# A nanobody against a bacterial HipA N-terminal subdomain 1 domain-containing protein

Target sequence: MKQAGIFVNDVFCGILTEDEEGFHFAYDKSYLERKDAAPVSPTMPLTQRQYDKEMMFPVFDGLIPEGWLLDIASSSWKINPRDRMSLLMACCKDCIGNISVKPMSHE

Starting nanobody, numbered sequentially rather than by an antibody scheme: DVQLQESGGGLVQAGGSLRLSCAASGSLSRYFSVGWWRQAPGKEREFVARIFFDGSTELADSVKGRFTISIDSAENTLALQMNRLKPEDTAVYYCFADNGLDYWGQGTQVTVSS

Here is the predicted structure of the unmutated complex.
Amino acid sequence: MKQAGIFVNDVFCGILTEDEEGFHFAYDKSYLERKDAAPVSPTMPLTQRQYDKEMMFPVFDGLIPEGWLLDIASSSWKINPRDRMSLLMACCKDCIGNISVKPMSHE
Amino acid sequence: DVQLQESGGGLVQAGGSLRLSCAASGSLSRYFSVGWWRQAPGKEREFVARIFFDGSTELADSVKGRFTISIDSAENTLALQMNRLKPEDTAVYYCFADNGLDYWGQGTQVTVSS
């Protein structure tokens, strides 16, 4: 099981989880109470707290570098380019834009 | 899945202190965050304080400078030290753990008399 915190404009927004069932995103309970809360994606409105998919959510997948940067990540860091969760957690700690990712370190 | 049990609630005079504890049946380190919420009569449950897995903390503005949150890893307990208590702090306090799913304790009553 792999988990990462998702931040929107430096505010903790929710938890992204990969497990044997797929990918899960849950909005933080206190985030939903904010007057300025924005959804991470138009396809993931705040009216539903939890989302589940078999594959990485497009909004987060789009944060992963492509092309030669992806080649460097797979060859230098030994991360399978199909392992979208591991790539997101390794490459996107300080992502450009309003979304950033903080991997949960666990042993 | 995890069982959370609060203790340490009670009656205290304004300006006083209380320390709440939360014992967990499983390791608190498995959770993205652990913390405290409270619910006053006739009001919605509100956030109080939490510790994230990386040790960083967040406190509600209404309790900053008065409340301190900590984890005792050896005893697997979450604590909330509440100082300079006010009557508006009167509520049922709930221990909370979050790993994408919500886990709640049964709550402990804190009553602050004027």
């Amino acid at each position: 099981m792999k988990q990462a915190g998702i931040f929107v404009n430096d505010v903790f927004c929710g938890i992204l989880t990969e497990d044997e069932e797929g990918f899960h995103f849950a909005y933080d309970k206190s985030y939903l109470e904010r007057k300025d809360a924005a959804p991470v994606s138009p396809t993931m409105p705040l009216t539903q707290r939890q989302y589940d998919k078999e594959m990485m959510f497009p909004v987060f997948d789009g944060l992963i570098p492509e092309g030669w940067l992806l080649d460097i990540a797979s060859s230098s860091w030994k991360i399978n380019p199909r392992d979208r969760m591991s790539l997101l957690m390794a490459c996107c700690k300080d992502c450009i834009g309003n979304i950033s990712v903080k991997p949960m370190s666990h042993e | 899945d995890v069982q959370l049990q609060e203790s340490g609630g009670g009656l205290v005079q304004a300006g006083g202190s209380l320390r709440l504890s939360c014992a967990a049946s499983g390791s608190l380190s498995r959770y993205f965050s652990v913390g405290w919420w409270r619910q006053a009569p006739g009001k919605e449950r509100e956030f109080v304080a939490r510790i994230f897995f990386d040790g960083s903390t967040e406190l509600a503005d209404s309790v900053k400078g008065r409340f301190t949150i900590s984890i005792d890893s050896a005893e697997n307990t979450l604590a909330l030290q509440m100082n300079r208590l006010k009557p508006e702090d009167t509520a049922v306090y709930y221990c909370f753990a979050d790993n994408g799913l919500d886990y709640w304790g049964q709550g402990t009553q804190v009553t602050v008399s004027s």

Every structure and binding effect described here is a computational prediction, not a measurement.

## The three binding loops

The first trial is p.Arg30Gln + p.Gly100Arg. The binder's Arg30, in CDR1, grazes target Met104, while Gly100, in CDR3, brushes target Ile15, Ala26 and Gln50. As a result of the pair, much predicted affinity is lost. The variant has no reliable placement on the target, and neither replacement can be blamed separately. The starting design remains the incumbent, the best so far and the base for the next trial.

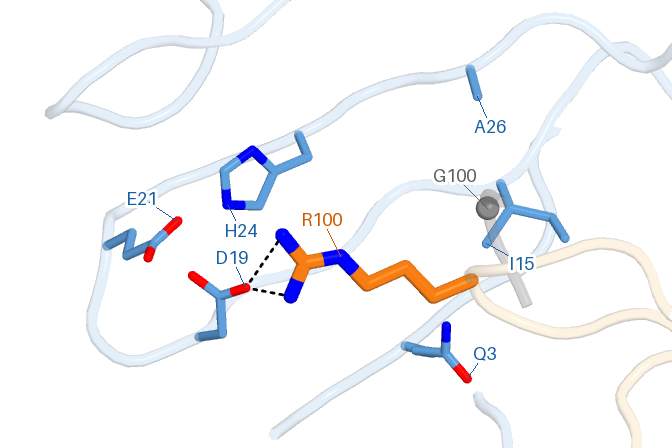
The p.Gly100Arg site, with the old residue in gray, the new in orange, and target residues including Ile15, Asp19 and Glu21 in blue. Only one of the repeated predictions is pictured each time, with dashes for its possible hydrogen bonds; the text goes by what most predictions agree on, which may be fewer bonds.

In CDR2, p.Phe52Trp enlarges a ring that rests against target Phe12. The binder bearing it is predicted to stick far worse than the incumbent. No dependable complex emerges, so a poor fit of the larger indole is only a guess.

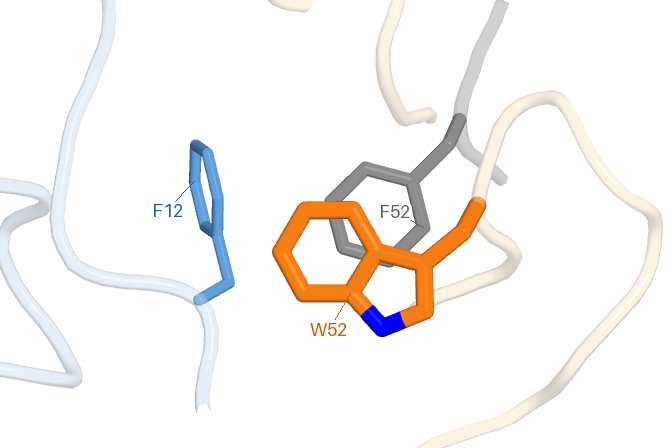
The p.Phe52Trp site beside target Phe12.

Next, p.Gly100Arg + p.Asp102Glu alters the glycine near target Ile15 and lengthens the aspartate that forms a salt bridge with target Arg49. The modelled interaction loses much of its strength. Glutamate keeps the negative charge, but without a credible pose the bridge's fate is unknown.

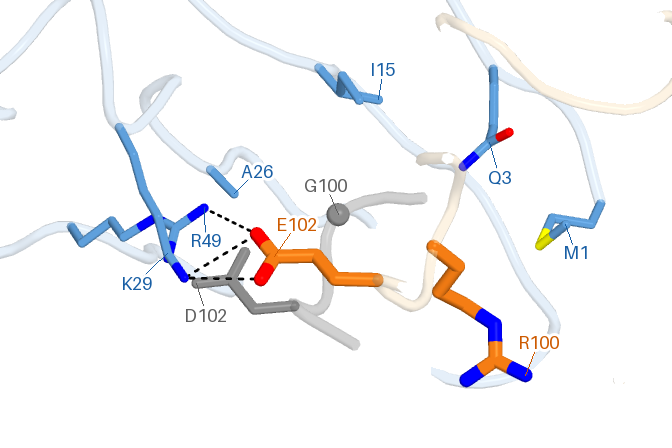
The p.Gly100Arg + p.Asp102Glu sites with target Gln3, Ile15 and Arg49.

Another change is made to CDR3: p.Asp98Tyr + p.Asn99Ser. The binder's Asp98 lies near the like charge of target Asp28, and Asn99 makes a backbone hydrogen bond to target Gln3. The predicted outcome is a steep decline. Although a likely repulsion is removed, the binder finds no settled position, and the cause stays open.

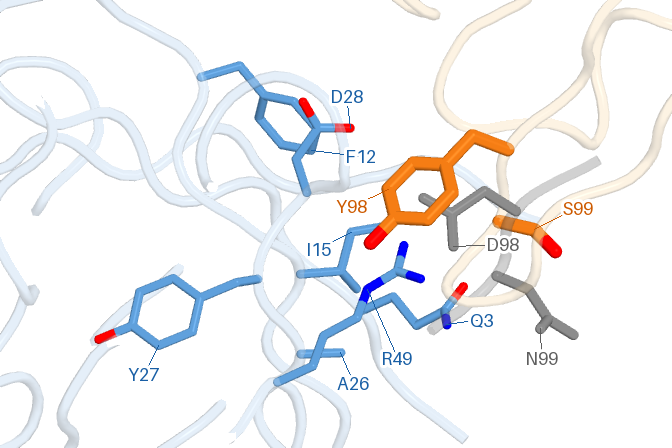
The p.Asp98Tyr + p.Asn99Ser sites with target Gln3, Phe12 and Asp28.

## Charged residues and the nonpolar patch

The replacement p.Ser56Asp changes a CDR2 serine that has no lasting contact with the target. As a result, predicted affinity is gained, and the variant becomes the incumbent. Asp56 forms a salt bridge with target Lys102, already paired with binder Asp54, and binder Phe53 now leans on that lysine too. Lysine plausibly suits this arrangement, offering a positive tip to the acids and a hydrocarbon stem to the ring.

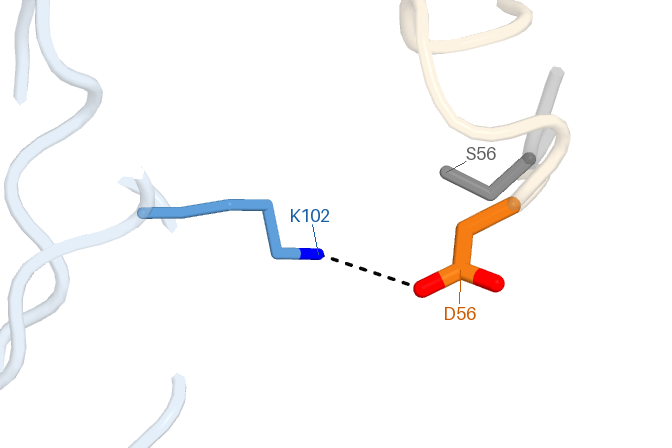
The p.Ser56Asp site beside target Lys102.

The next trial is p.Arg50Gly + p.Asp102Asn. Arg50, in CDR2, lies against target Phe12, pairs with target Asp28 and hydrogen-bonds to target Ser30; Asp102 pairs with target Arg49. The binder bearing both replacements is expected to stick far worse than the incumbent. It cannot be placed reliably. Removing the charges behind both salt bridges is a likely cause, though their shares are unknown.

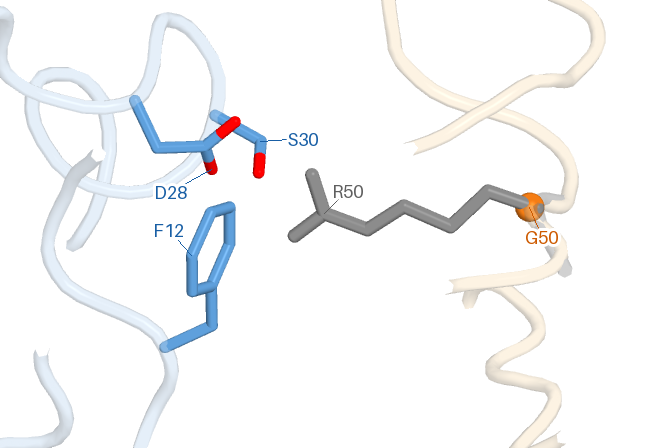
The p.Arg50Gly site, laid onto the earlier design's pose, with target Phe12, Asp28 and Ser30.

Tried alone, p.Gly100Arg replaces a glycine that now skims target Gln3, Ile15 and Ala26. The computed interaction loses much strength against the incumbent and has no trustworthy geometry. In its present sequence, the loop may depend on glycine's small size or backbone freedom.

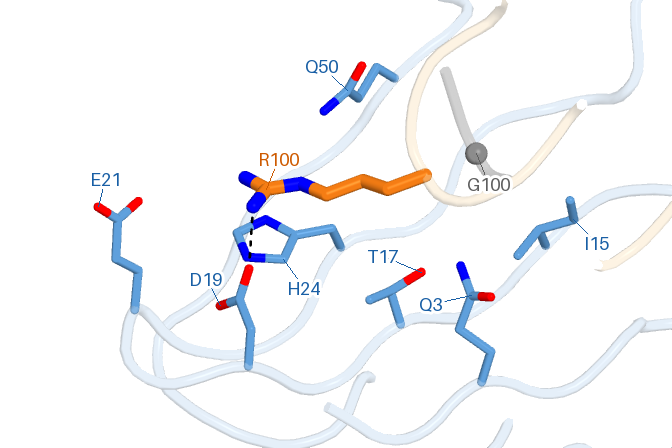
The p.Gly100Arg site with target Thr17, Asp19, Glu21 and His24.

The binder next receives p.Phe32Ser + p.Asp102Ser. Phe32, in CDR1, covers Gly5, Phe12, Ile15 and Met104 on the target's strands, while Asp102 bridges to target Arg49. The predicted outcome is a severe decline, with no convincing pose. Serine can neither cover a broad nonpolar patch nor supply a charge, so either loss could be responsible.

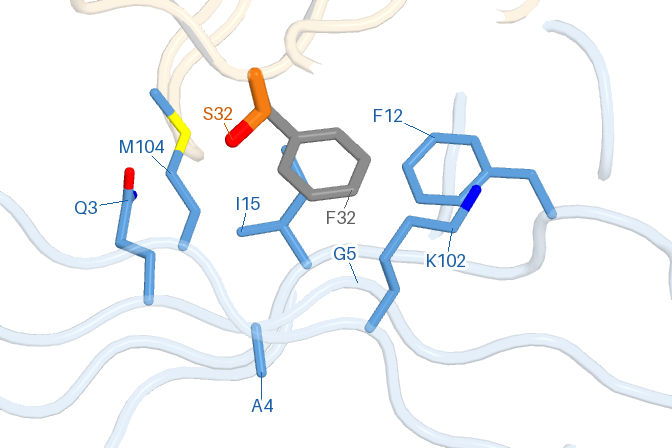
The p.Phe32Ser site, laid onto the earlier design's pose, with target Gly5, Phe12, Ile15 and Met104.

With p.Gly100Val, a branched nonpolar residue replaces the glycine beside target Gln3, Ile15 and Ala26. As a result, predicted affinity drops sharply. The complex is too uncertain to interpret, but valine's restricted backbone may suit this loop poorly.

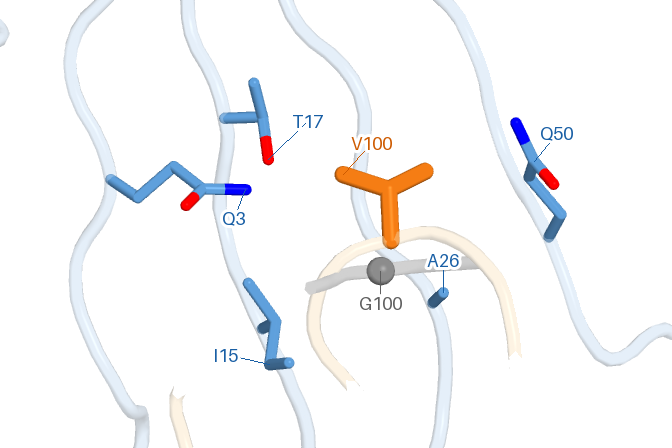
The p.Gly100Val site with target Gln3, Ile15 and Ala26.

## Around target Asp28 and Gln3

The trial of p.Glu58Gln + p.Asp98Gln neutralizes two binder acids: Glu58 in CDR2, which has no regular partner, and Asp98, close to target Asp28. The binder bearing them is predicted to stick better, and becomes the incumbent. Gln58 still makes no stable contact. Gln98 hydrogen-bonds to target Asp28 and lies against target Phe12 and Ile15, while binder Phe52 reaches target Phe7. Exchanging repulsion for a hydrogen bond is a plausible explanation, although neither replacement is tested alone.

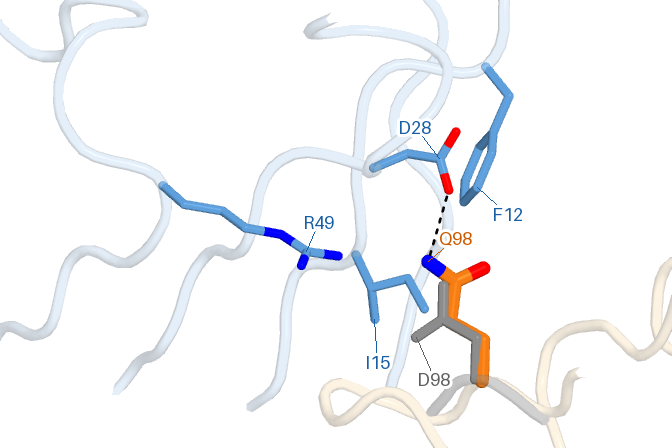
The p.Asp98Gln site with target Phe12, Ile15 and Asp28.

Next comes p.Tyr31His + p.Gly100Ser. Tyr31, in CDR1, grazes target Met104, and Gly100 skims target Gln3, Ile15 and Ala26. The modelled interaction is far weaker than the incumbent's. His31 keeps the light contact, but Ser100 brushes only Gln3. Binder Asn99 loses its bond to target Gln3, and binder Phe52 and Gln98 part from target Phe7 and Phe12, respectively. These losses suggest a disturbed CDR3, though either replacement may contribute.

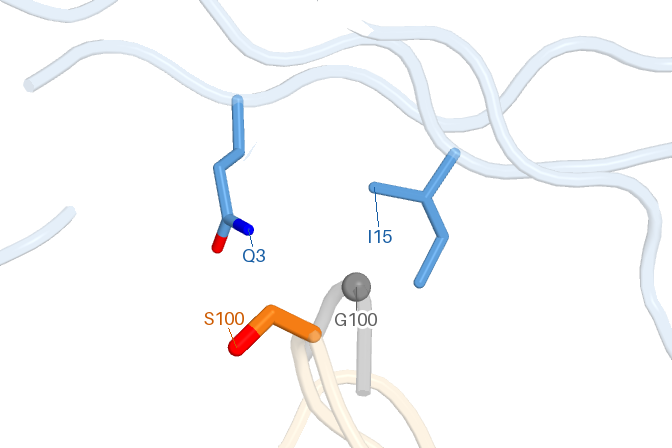
The p.Gly100Ser site with target Gln3 and Ile15.

The change p.Gln98Phe + p.Asn99Thr replaces the glutamine engaging target Phe12, Ile15 and Asp28, and the asparagine bonded to target Gln3. The predicted outcome is essentially no change, so the incumbent stays. Phe98 meets the same neighbors without a hydrogen bond, while Thr99 keeps the backbone bond and adds another to Gln3. Target Phe7 trades binder Phe52 for Phe32, and binder Arg50 leaves target Phe12. Gains and losses appear to cancel.

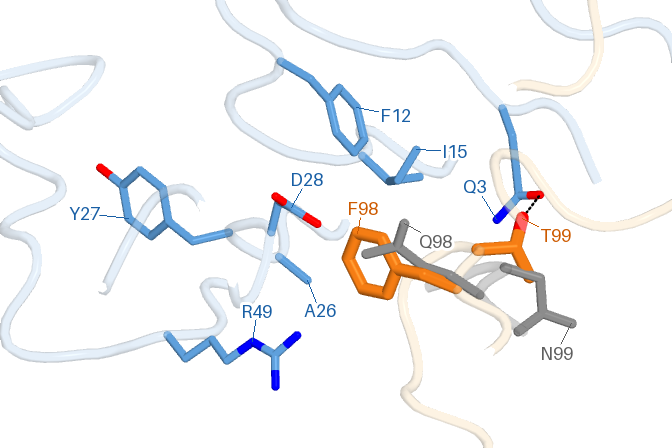
The p.Gln98Phe + p.Asn99Thr sites with target Gln3, Phe12, Ile15 and Asp28.

## The target strand from Lys102 to Met104

In p.Phe32Leu + p.Phe53Met, two binder rings are replaced: Phe32 on the nonpolar patch, and Phe53 along target Lys102, Pro103 and Met104. As a result, much predicted affinity is lost, and no clear binding mode remains. Both new residues are hydrophobic, so ring shape or size probably matters at one site or both.

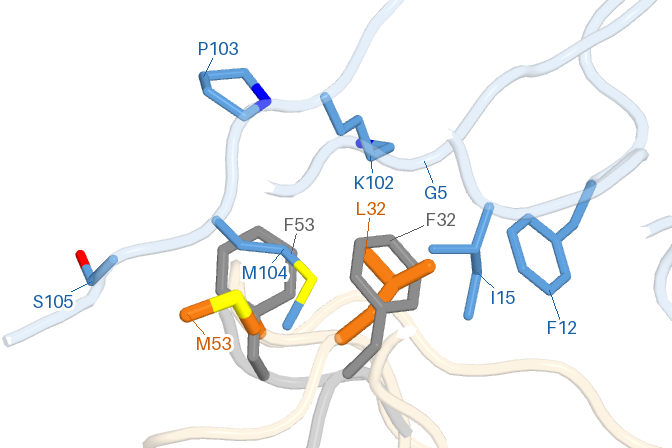
The p.Phe32Leu + p.Phe53Met sites with target Phe12, Ile15, Pro103 and Met104.

The pair p.Phe53Trp + p.Asp54Ser enlarges the ring on this strand and removes an acid that lies against and pairs with target Lys102. This binder is expected to stick far worse than the incumbent. Trp53 keeps the packing and hydrogen-bonds to the backbone of target Pro103, but Ser54 disengages and binder Asp56 loses its salt bridge too. Binder Phe52 and Gln98 also leave target Phe7 and Phe12, respectively. The new bond apparently cannot offset the lost charge pairing and packing.

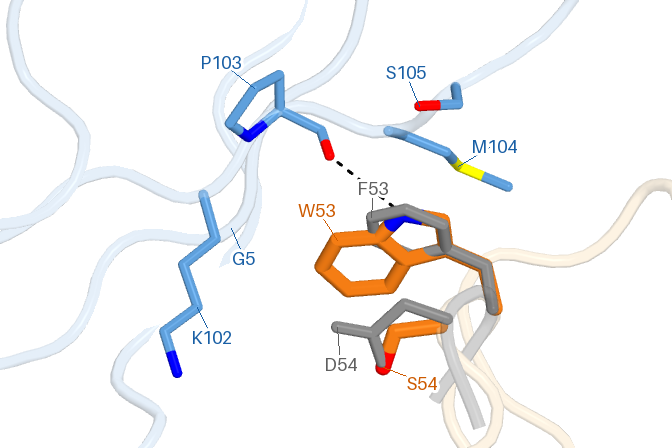
The p.Phe53Trp + p.Asp54Ser sites with target Lys102, Pro103 and Met104.

## CDR3 and the surrounding surface

The replacement p.Gly100Arg returns, now in a binder carrying Gln58 and Gln98, where the glycine still skims target Gln3, Ile15 and Ala26. The modelled interaction roughly keeps the strength of the incumbent, which is retained. Arg100 pairs with target Asp19 and rests on target His24, while binder Asn99 exchanges its backbone bond to target Gln3 for a side-chain one. The glutamines seem to make arginine tolerable, perhaps because Gln98 steadies the loop.

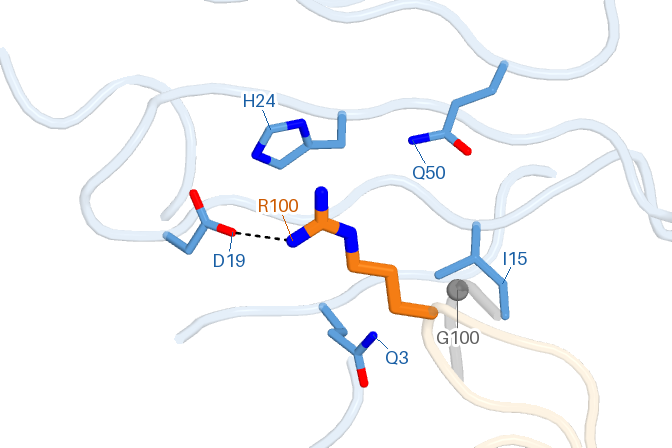
The p.Gly100Arg site with target Gln3, Asp19 and His24.

A single change follows: p.Asn99Gly, at the residue making the backbone hydrogen bond to target Gln3. The predicted outcome is a large decline. Gly99 merely brushes target Gln3 and Ile15. The bond is gone with nothing in its place, and consecutive glycines may leave the loop too mobile.

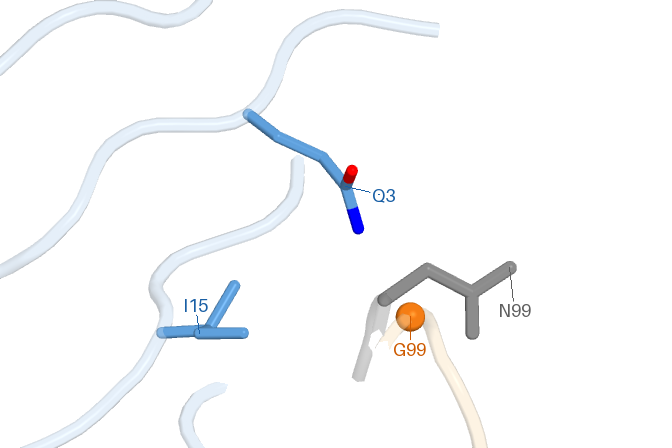
The p.Asn99Gly site with target Gln3 and Ile15.

The combination p.Asn99Gly + p.Gly100Arg replaces both the asparagine bonded to target Gln3 and its lightly engaged neighbor. As a result, predicted affinity is gained, and this variant becomes the incumbent. Gly99 makes only glancing contacts, but Arg100 lies along target Thr17 and His24 and forms salt bridges with target Asp19 and Glu21. Binder Phe52 loses touch with target Phe7. Neither replacement helps alone, so glycine at 99 probably gives the loop the freedom to bring arginine to both acids.

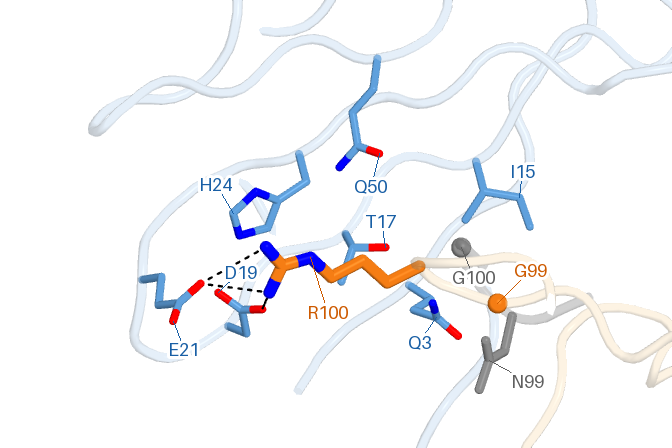
The p.Asn99Gly + p.Gly100Arg sites with target Thr17, Asp19, Glu21 and His24.

In p.Phe53Tyr + p.Gln98Ile, the outgoing ring rests on target Lys102 and Met104, and the outgoing glutamine engages target Phe12, Ile15 and Asp28. The binder bearing the pair is predicted to stick worse than the incumbent. Its pose shifts: Tyr53 hydrogen-bonds to the backbone of target Pro103 and meets target His106, while Ile98 only grazes the nonpolar patch and cannot bond to Asp28. Binder Phe32 trades target Ile15 for Phe7, and framework Glu44 and Phe47 reach target Lys29 and Ser30. However, binder Trp37 leaves target Glu33, and Arg100 loses target Asp19. The new contacts seem not to repay those given up.

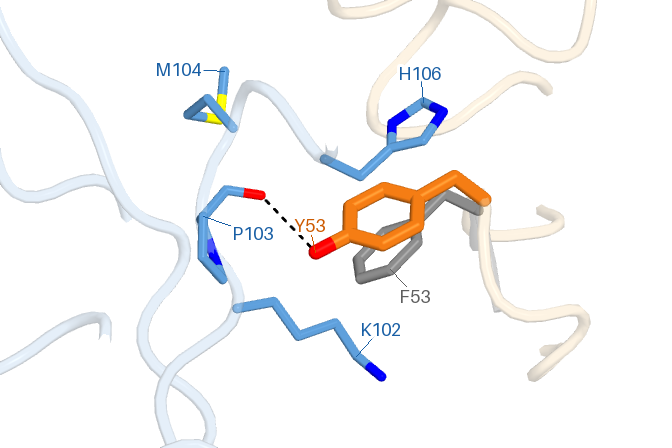
The p.Phe53Tyr site, with the old binder laid onto the new pose, beside target Lys102, Pro103, Met104 and His106.

## The whole interface

The best design carries p.Ser56Asp + p.Glu58Gln + p.Asp98Gln + p.Asn99Gly + p.Gly100Arg. It is predicted to bind far better than the starting design, through a confidently modelled interface.

Final sequence: DVQLQESGGGLVQAGGSLRLSCAASGSLSRYFSVGWWRQAPGKEREFVARIFFDGDTQLADSVKGRFTISIDSAENTLALQMNRLKPEDTAVYYCFAQGRLDYWGQGTQVTVSS

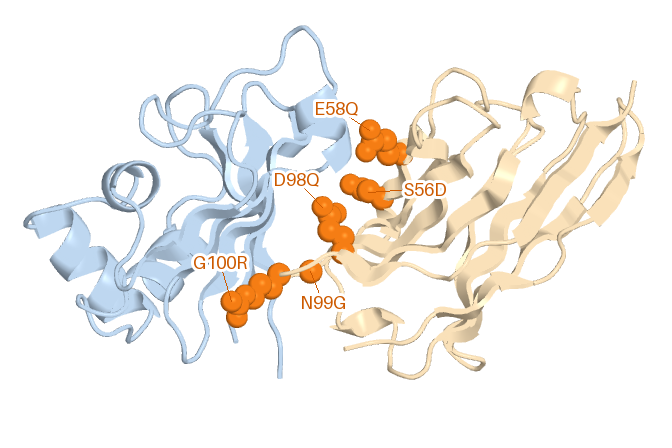
The final complex, with the target pale blue, the binder pale orange, and side chains that differ from the start as orange spheres.

The predictions favor an aromatic center surrounded by complementary charges. Binder Phe32, Phe52 and Phe53 cover the surface around target Phe12, Ile15 and Met104. Binder Asp54 and Asp56 share target Lys102, Arg50 pairs with target Asp28, and Asp102 with target Arg49. Framework Trp37 and Trp104, never varied, rest on the target helix around Lys29.

In CDR3, the favored design places a neutral hydrogen-bond donor at 98, facing target Asp28, and arginine at 100, facing target Asp19 and Glu21. That arginine brings a predicted gain only alongside Gly99.

The predictions argue against an acid at 98, tryptophan at 52, and changing Gly100 or introducing Gly99 in isolation. Variants that remove the Phe32 ring or the salt-bridging charges also fare poorly, although that evidence comes only from paired replacements.